Researcher: The binder covers a surface of helices and loops on 2-oxo-4-hydroxy-4-carboxy-5-ureidoimidazoline decarboxylase from Acidobacteriota.

The target is MPDFKDLDGPIEKLNRMSPDERRAALLSCCGSERWAEEVSGLLPMWDVGQLLILGERVWRELGREDWLEAFRAHPKIGERRAAATACEEARRWSEREQSRAREASTETLAALAEANREYEEKFGFIFIVCATGKSAEEMLSLLRARMRNDAETELRVAVEEQWRITELRIKKLLDV

The starting minibinder, 70 residues long, is NSSLSEKEYKRRQFENGLNFLKILVKDFAKEHSEEEVEEFLEKIFERVKELFGEEEAKIAVKVLREELAQ

Co-folded model of the target and the binder:
Amino acid sequence: MPDFKDLDGPIEKLNRMSPDERRAALLSCCGSERWAEEVSGLLPMWDVGQLLILGERVWRELGREDWLEAFRAHPKIGERRAAATACEEARRWSEREQSRAREASTETLAALAEANREYEEKFGFIFIVCATGKSAEEMLSLLRARMRNDAETELRVAVEEQWRITELRIKKLLDV
Amino acid sequence: NSSLSEKEYKRRQFENGLNFLKILVKDFAKEHSEEEVEEFLEKIFERVKELFGEEEAKIAVKVLREELAQ
Repeated sequence: MPDFKDLDGPIEKLNRMSPDERRAALLSCCGSERWAEEVSGLLPMWDVGQLLILGERVWRELGREDWLEAFRAHPKIGERRAAATACEEARRWSEREQSRAREASTETLAALAEANREYEEKFGFIFIVCATGKSAEEMLSLLRARMRNDAETELRVAVEEQWRITELRIKKLLDV
Repeated sequence: NSSLSEKEYKRRQFENGLNFLKILVKDFAKEHSEEEVEEFLEKIFERVKELFGEEEAKIAVKVLREELAQ
């Protein structure tokens, strides 16, 4: 068993950040100001597991406007600008995703762009998916399947997907 | 300033963890037997003992039992 005093556990990176650094790190994981502030107020924590459990509870107990704020922080498919605040790990992850999307046929990209417009018109927010390693064709298929949901169901699916994104980014932020 | 005295850092870490555990054990107790809850408290005792020491582990379990009795 490692000596607790002699090791920096993954959570220690976040526990010992300045308030400004901590807020920025948390915002890079989830674009809700309220989520970042509430989670920051729960630090220091015992371990990454505690962070993931508490982070998820805070996320799920937010209001609709807080969820929508987080959704707006994501880039639309094909846009490069919205990820400017992402942590280094999230930037690398985004770059892998962009590489695969660039390999899609012109027809697939056009279909996805049109599908995204229809989705946003129907639901009032952009398509949110934890898209790690997915092709443009896979994303189009998921979008079309989810277009059949009613608005309340789709909001809850998007909330689930946002948490999966946030969870991955926390793990990347803390190297776990 | 992110720098806390080590004593204050440990105190806050313990308190924040305990507040989290109050939530966790209450949720766990809603869907599990009393025997399962006791096993969970034993695991919590060992984890807190590892992190903070035996006296803190005793305090934590006492507080959690009081929370479950509410």

Modeller: All structures and outcomes here are computed, with no experimental confirmation. Each design is compared with the current lead, initially the starting binder.

Researcher: Binder Glu6, in helix 1, forms a salt bridge with target Arg16. Characterise the predicted outcome of Glu6Trp.

Modeller: Impaired binding. Trp6 finds no steady partner, binder Tyr9 leaves target Arg16, and binder Asn16 loses its bond to target Leu43. Losing the charge pair probably loosens this end.

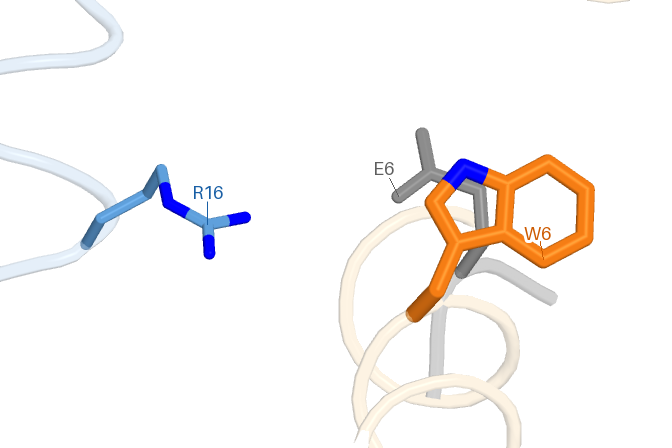
Glu6Trp beside target Arg16, with the old side chain gray, the new orange and target residues blue. Throughout, dashed lines are the polar contacts of just the one model drawn; a bond that most other predictions lack is treated as absent in the text.

Researcher: In helix 1, Phe14 grazes target Trp46, Asn16 hydrogen-bonds to the target's Leu42, Leu43 and Pro44 backbone, and Ile23 rests against target Arg57. Would Phe14Met, Asn16Trp and Ile23Asp make predicted binding worse or better?

Modeller: Far worse, with no reliable placement. Tryptophan may be too bulky for that loop, though no edit is isolated.

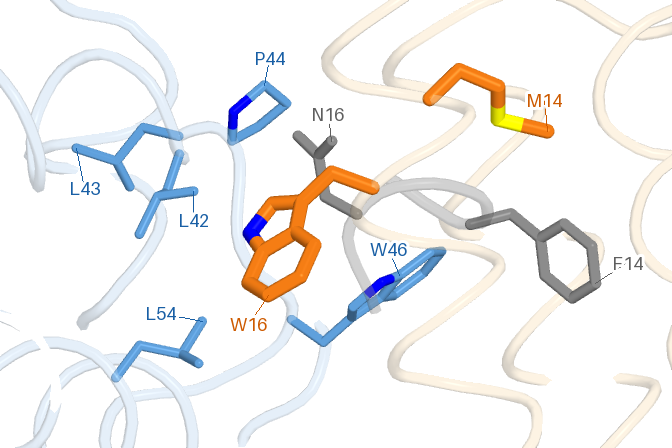
Asn16Trp and Phe14Met with target Leu42, Leu43, Pro44 and Trp46.

Researcher: Tyr9 hydrogen-bonds to target Glu12 and Asn15 and lies against Arg16 and Pro44. Binder Leu51, in helix 2, touches target Trp46. Do Tyr9Asn, Ile23Asp and Leu51Val favour complex formation?

Modeller: It is predicted to be strongly disfavoured, and the binder's position is uncertain. The shorter side chains may not reach their partners.

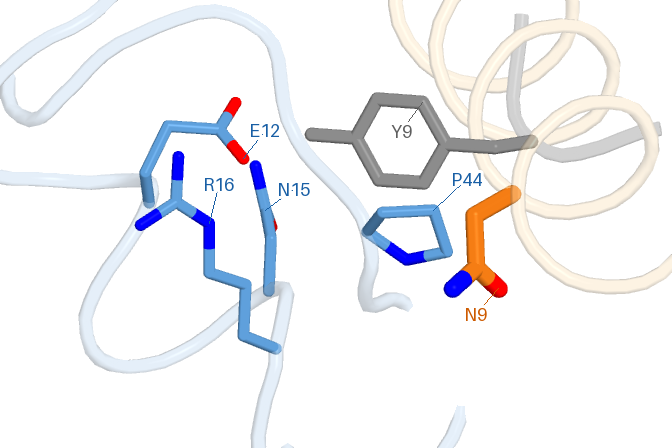
Tyr9Asn with target Glu12, Asn15, Arg16 and Pro44.

Researcher: Asn16 bonds to the target loop, Phe20 in helix 1 covers target Gln50, Ile53 and Leu54, and Glu50 in helix 2 has no steady partner. Tell me what Asn16Lys, Phe20Leu and Glu50His do to affinity.

Modeller: They lower predicted affinity sharply, leaving no trustworthy arrangement. Disturbing the loop bonds and the aromatic cover together may explain it.

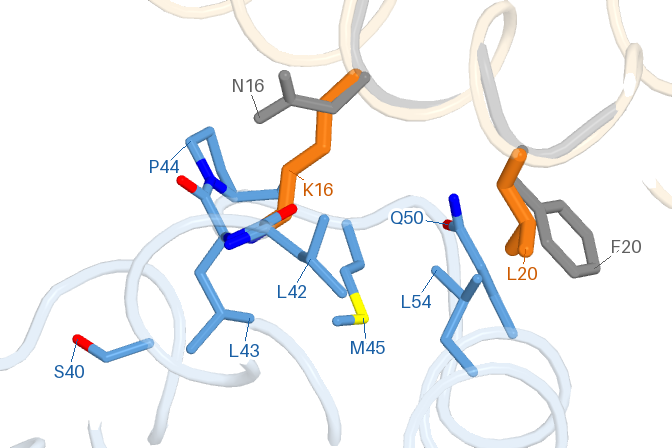
Asn16Lys and Phe20Leu, overlaid on the earlier pose, near target Leu42, Pro44, Gln50 and Leu54.

Researcher: Asp27, late in helix 1, forms a salt bridge with target Arg57. Summarise the consequence of Asp27Glu.

Modeller: Essentially unaltered predicted binding, so the current lead stays. The binder shifts and Glu27 has no steady contact, suggesting this bridge contributes little.

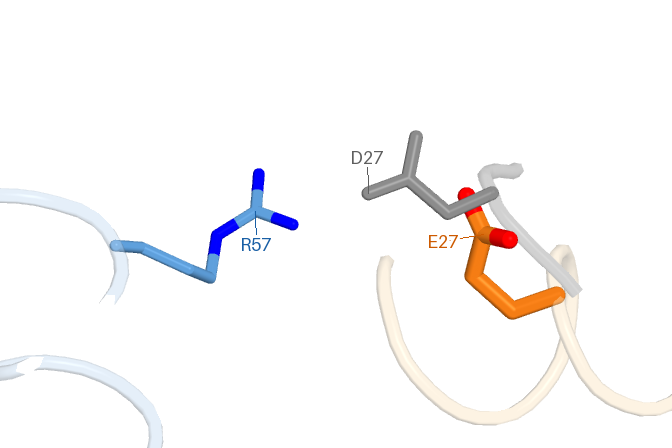
Asp27Glu beside target Arg57.

Researcher: Back at Glu6, which pairs with target Arg16, how would you characterise Glu6Lys?

Modeller: Predicted binding is impaired. Lys6 has no lasting partner, and binder Tyr9 again leaves target Arg16. Since neutral tryptophan also suffers, the missing acid is a likelier cause than repulsion alone.

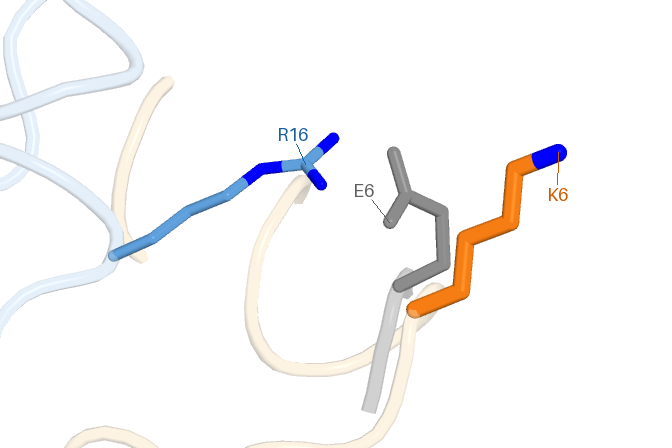
Glu6Lys beside target Arg16.

Researcher: Ser3, in the opening loop, has no steady contact, Leu18 in helix 1 grazes target Trp46, and Ile23 meets target Arg57. Would Ser3Glu, Leu18Val and Ile23Leu be worse or better?

Modeller: Better in the prediction, and this becomes the current lead. Glu3 stays free, Val18 still grazes target Trp46, and Leu23 only brushes target Leu54 and Arg57. Binder Asn16 loses its bond to target Leu43. These contacts don't explain the gain.

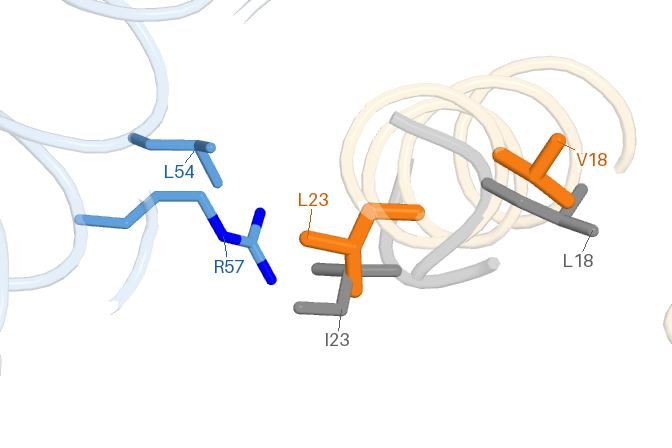
Ile23Leu and Leu18Val with target Leu54 and Arg57.

Researcher: Arg47, in helix 2, now touches target Phe4 and Lys5, bonding to the Phe4 backbone. Binder Phe20 covers the target helix and Leu51 meets target Trp46. Do Phe20Gln, Arg47Lys and Leu51Tyr favour the complex?

Modeller: It is heavily disfavoured in the model, with no dependable placement. Glutamine may cover target Ile53 and Leu54 poorly, or tyrosine may crowd Trp46.

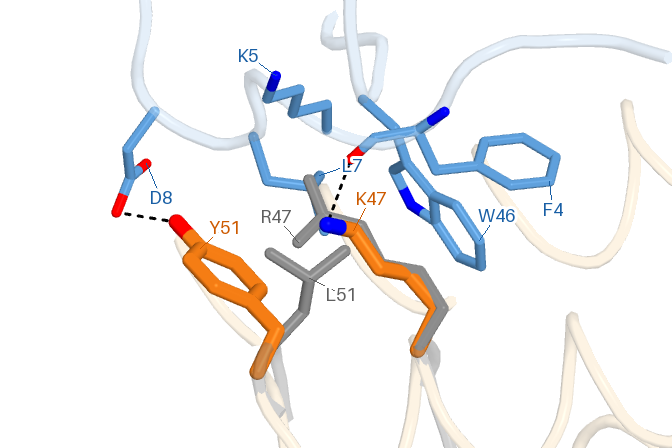
Arg47Lys and Leu51Tyr with target Phe4, Lys5 and Trp46.

Researcher: Asn16 bonds to target Leu42 and Pro44, Gly17 beside it skims target Trp46 and Gln50, and Arg47 lies against target Phe4. What do Asn16Ile, Gly17Ile and Arg47Trp do to affinity?

Modeller: Predicted affinity falls steeply, and the docking is unresolved. Isoleucine's side chain cannot hydrogen-bond, though added bulk could also matter.

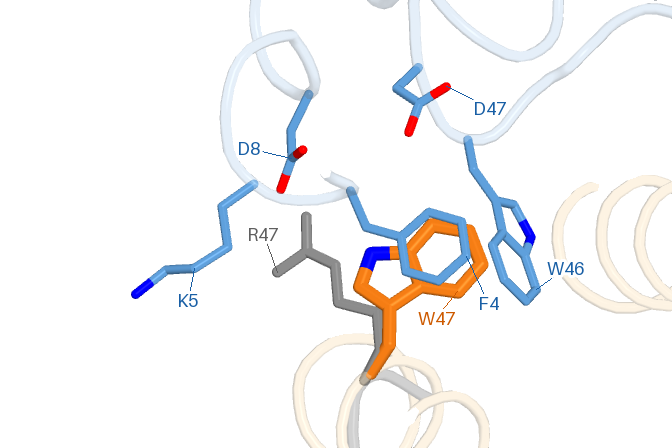
Arg47Trp, overlaid on the earlier pose, near target Phe4, Lys5 and Trp46.

Researcher: Summarise Asn16Asp alone, at the residue bonding to the target's Leu42 and Pro44 backbone.

Modeller: Greatly reduced predicted binding, with no credible pose. Aspartate keeps the shape but lacks the amide that donates hydrogen bonds to backbone carbonyls. A need for a compact donor would also fit the tryptophan, lysine and isoleucine designs.

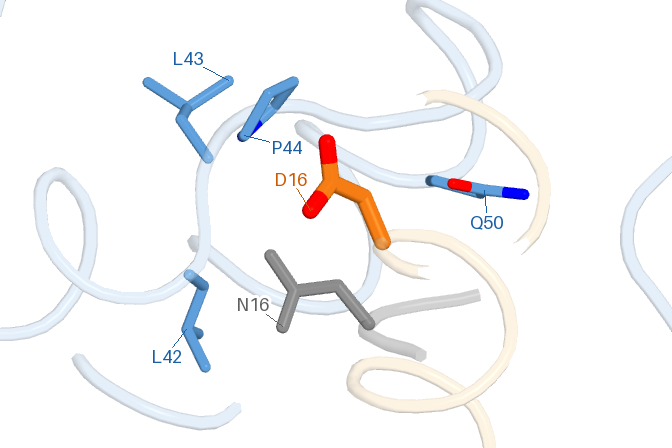
Asn16Asp with target Leu42, Leu43, Pro44 and Gln50.

Researcher: Gln13, in helix 1, touches target Pro44 and hydrogen-bonds to Glu12, Met45 and Trp46. Binder Leu21 and Phe52, from helices 1 and 2, flank target Trp46. Characterise Gln13Ser, Leu21Phe and Phe52Tyr.

Modeller: Severely impaired predicted binding, without a settled placement. Serine may fall short of the loop, or the larger rings may crowd target Trp46.

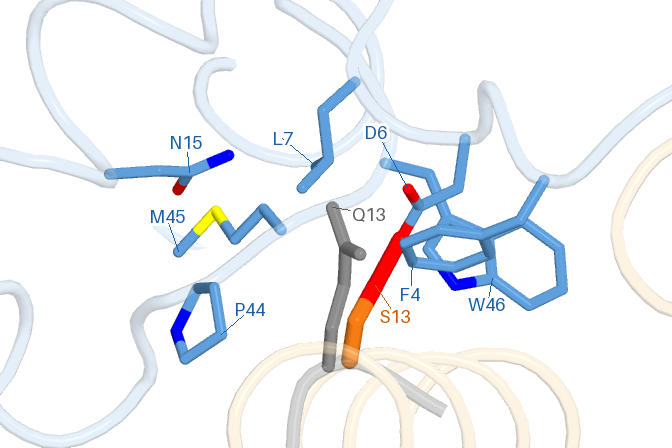
Gln13Ser with target Pro44, Met45 and Trp46.

Researcher: Along helix 1, Leu23 brushes target Leu54 and Arg57, Leu24 skims target Pro2 and Ile53, and Phe28 touches target Met1. Would Leu23Lys, Leu24Asn and Phe28Lys be worse or better?

Modeller: Much worse as modelled, and the binder cannot be placed reliably. Stripping these hydrophobic groups might weaken the interface or the binder's own fold.

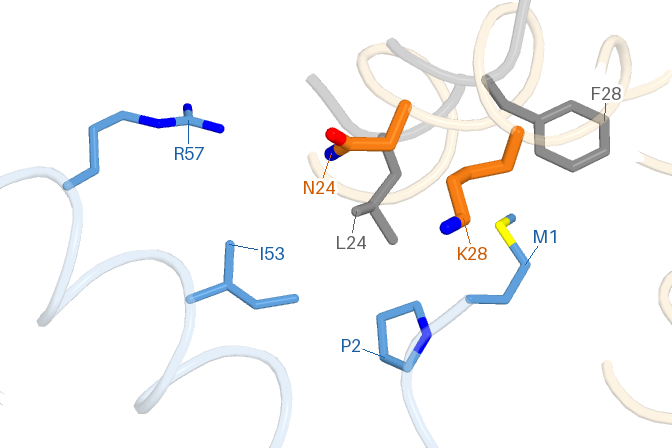
Leu24Asn and Phe28Lys with target Met1, Pro2, Ile53 and Arg57.

Researcher: Arg12, in helix 1, rests on target Pro44, Arg47 holds target Phe4 and Lys5, and Glu55 in helix 3 has no steady partner. Do Arg12Gln, Arg47Gly and Glu55Lys favour the complex?

Modeller: It is favoured in the prediction, making this the current lead. Gln12 keeps target Pro44, Gly47 just grazes target Phe4, and Lys55 stays free. Binder Tyr9 and Gln13 switch hydrogen bonds from target Glu12 to Asp8, and binder Asn16 regains target Leu43. Removing long side chains may let the binder settle, but no edit can take individual credit.

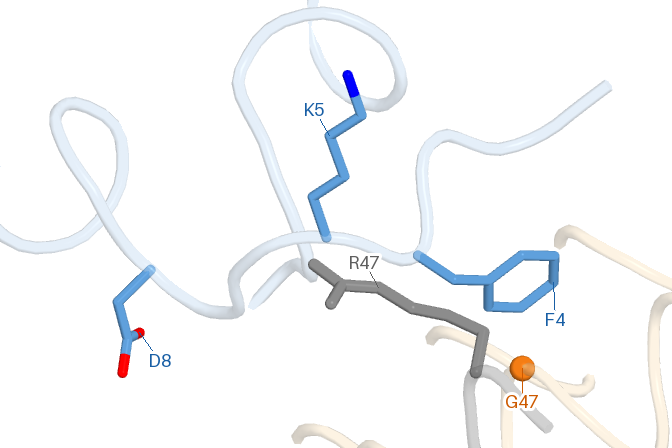
Arg47Gly with target Phe4, Lys5 and Asp8.

Researcher: Phe52 now lies against target Leu7 and Trp46. What does Phe52Gln do to affinity?

Modeller: It raises predicted affinity, giving a new current lead. Gln52 stays against target Trp46 and hydrogen-bonds to it, while binder Leu51 gains contact there. Binder Tyr9 returns from target Asp8 to Glu12, Gln13 loses its backbone bond to target Trp46, and Leu21 leaves target Pro2. A flexible amide probably suits the indole's polar edge better than a large ring does.

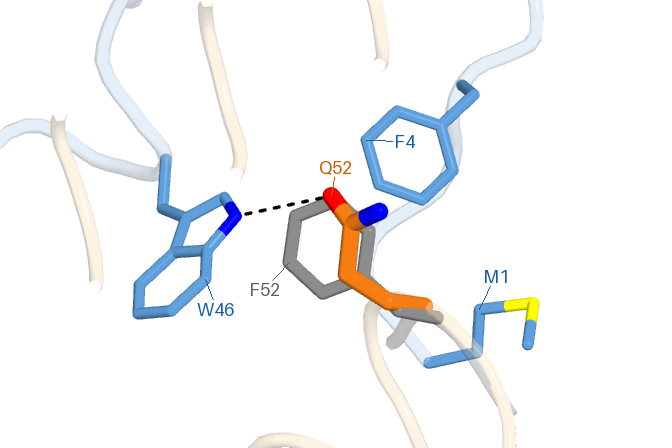
Phe52Gln, with the old binder overlaid on the new pose, near target Met1, Phe4 and Trp46.

Researcher: Phe20 covers target Gln50, Ile53 and Leu54, Leu23 brushes target Leu54 and Arg57, and Gln52 bonds to target Trp46. Summarise Phe20Asn, Leu23Tyr and Gln52Phe.

Modeller: Sharply reduced predicted binding. Asn20 reaches only target Leu54, Tyr23 leans on target Arg57, and Phe52 touches target Leu7 and Trp46 without the hydrogen bond. Binder Leu51 loses target Trp46, though Gln13 regains its backbone bond there. Undoing the previous gain and uncovering the target helix probably both hurt.

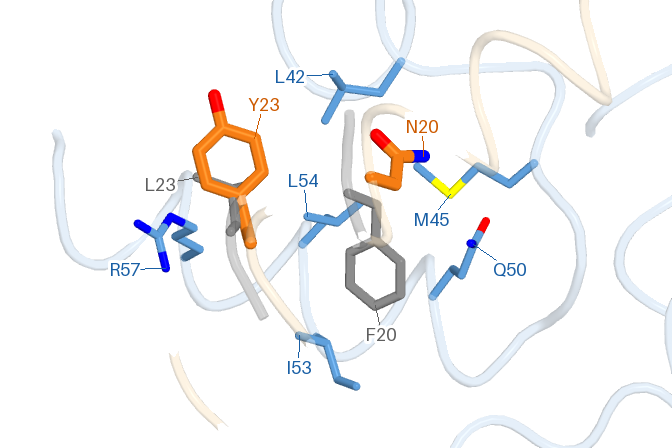
Phe20Asn and Leu23Tyr with target Gln50, Ile53, Leu54 and Arg57.

Researcher: Phe14 and Gly17 skim target Trp46, Gly17 also skims target Gln50, and Glu50 has no steady partner. Characterise Phe14Arg, Gly17Tyr and Glu50Gln.

Modeller: Impaired predicted binding. Arg14 forms a salt bridge with target Asp3 and touches Phe4, Tyr17 meets target Phe4 and Trp46, and binder Gln50 stays free. But the binder shifts, pulling Leu21 and Val48 off target Trp46 and breaking Gln52's bond. Tyrosine may wedge into space that glycine leaves open.

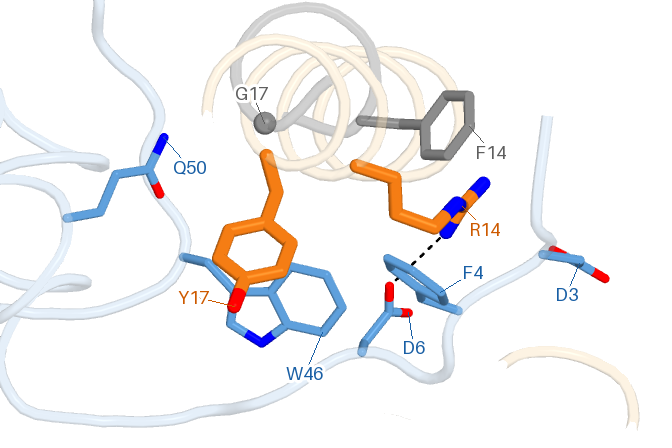
Gly17Tyr and Phe14Arg with target Asp3, Phe4 and Trp46.

Researcher: Which design comes out best overall?

Modeller: The one carrying Ser3Glu, Arg12Gln, Leu18Val, Ile23Leu, Arg47Gly, Phe52Gln and Glu55Lys. Its modelled interface is confident, and its predicted binding far exceeds the starting binder's.

Its sequence is NSELSEKEYKRQQFENGVNFLKLLVKDFAKEHSEEEVEEFLEKIFEGVKELQGEKEAKIAVKVLREELAQ

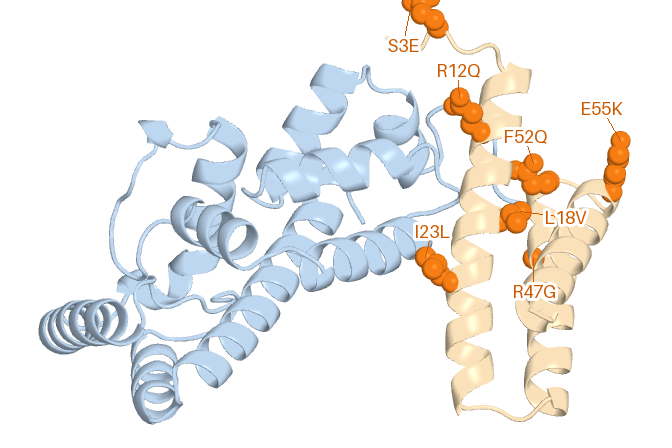
The final complex, with the target pale blue, the binder pale orange and changed side chains as orange spheres.

Researcher: What does this target want from a binder?

Modeller: The predictions favour a compact amide at binder position 16 for the target's Leu42 to Pro44 backbone, an acid at 6 for target Arg16, and glutamine at 52 for target Trp46. Single edits support each.

Less directly, they favour aliphatic Leu21, Val48 and Leu51 around target Trp46, Tyr9 and Gln13 along the target loop, and aromatic Phe20 over target Ile53 and Leu54. The salt bridges from binder positions 27 and 47 look dispensable. The predictions argue against replacing Asn16 or Glu6 and, more tentatively, against bulk at 17 or polar residues at 20, 24 and 28.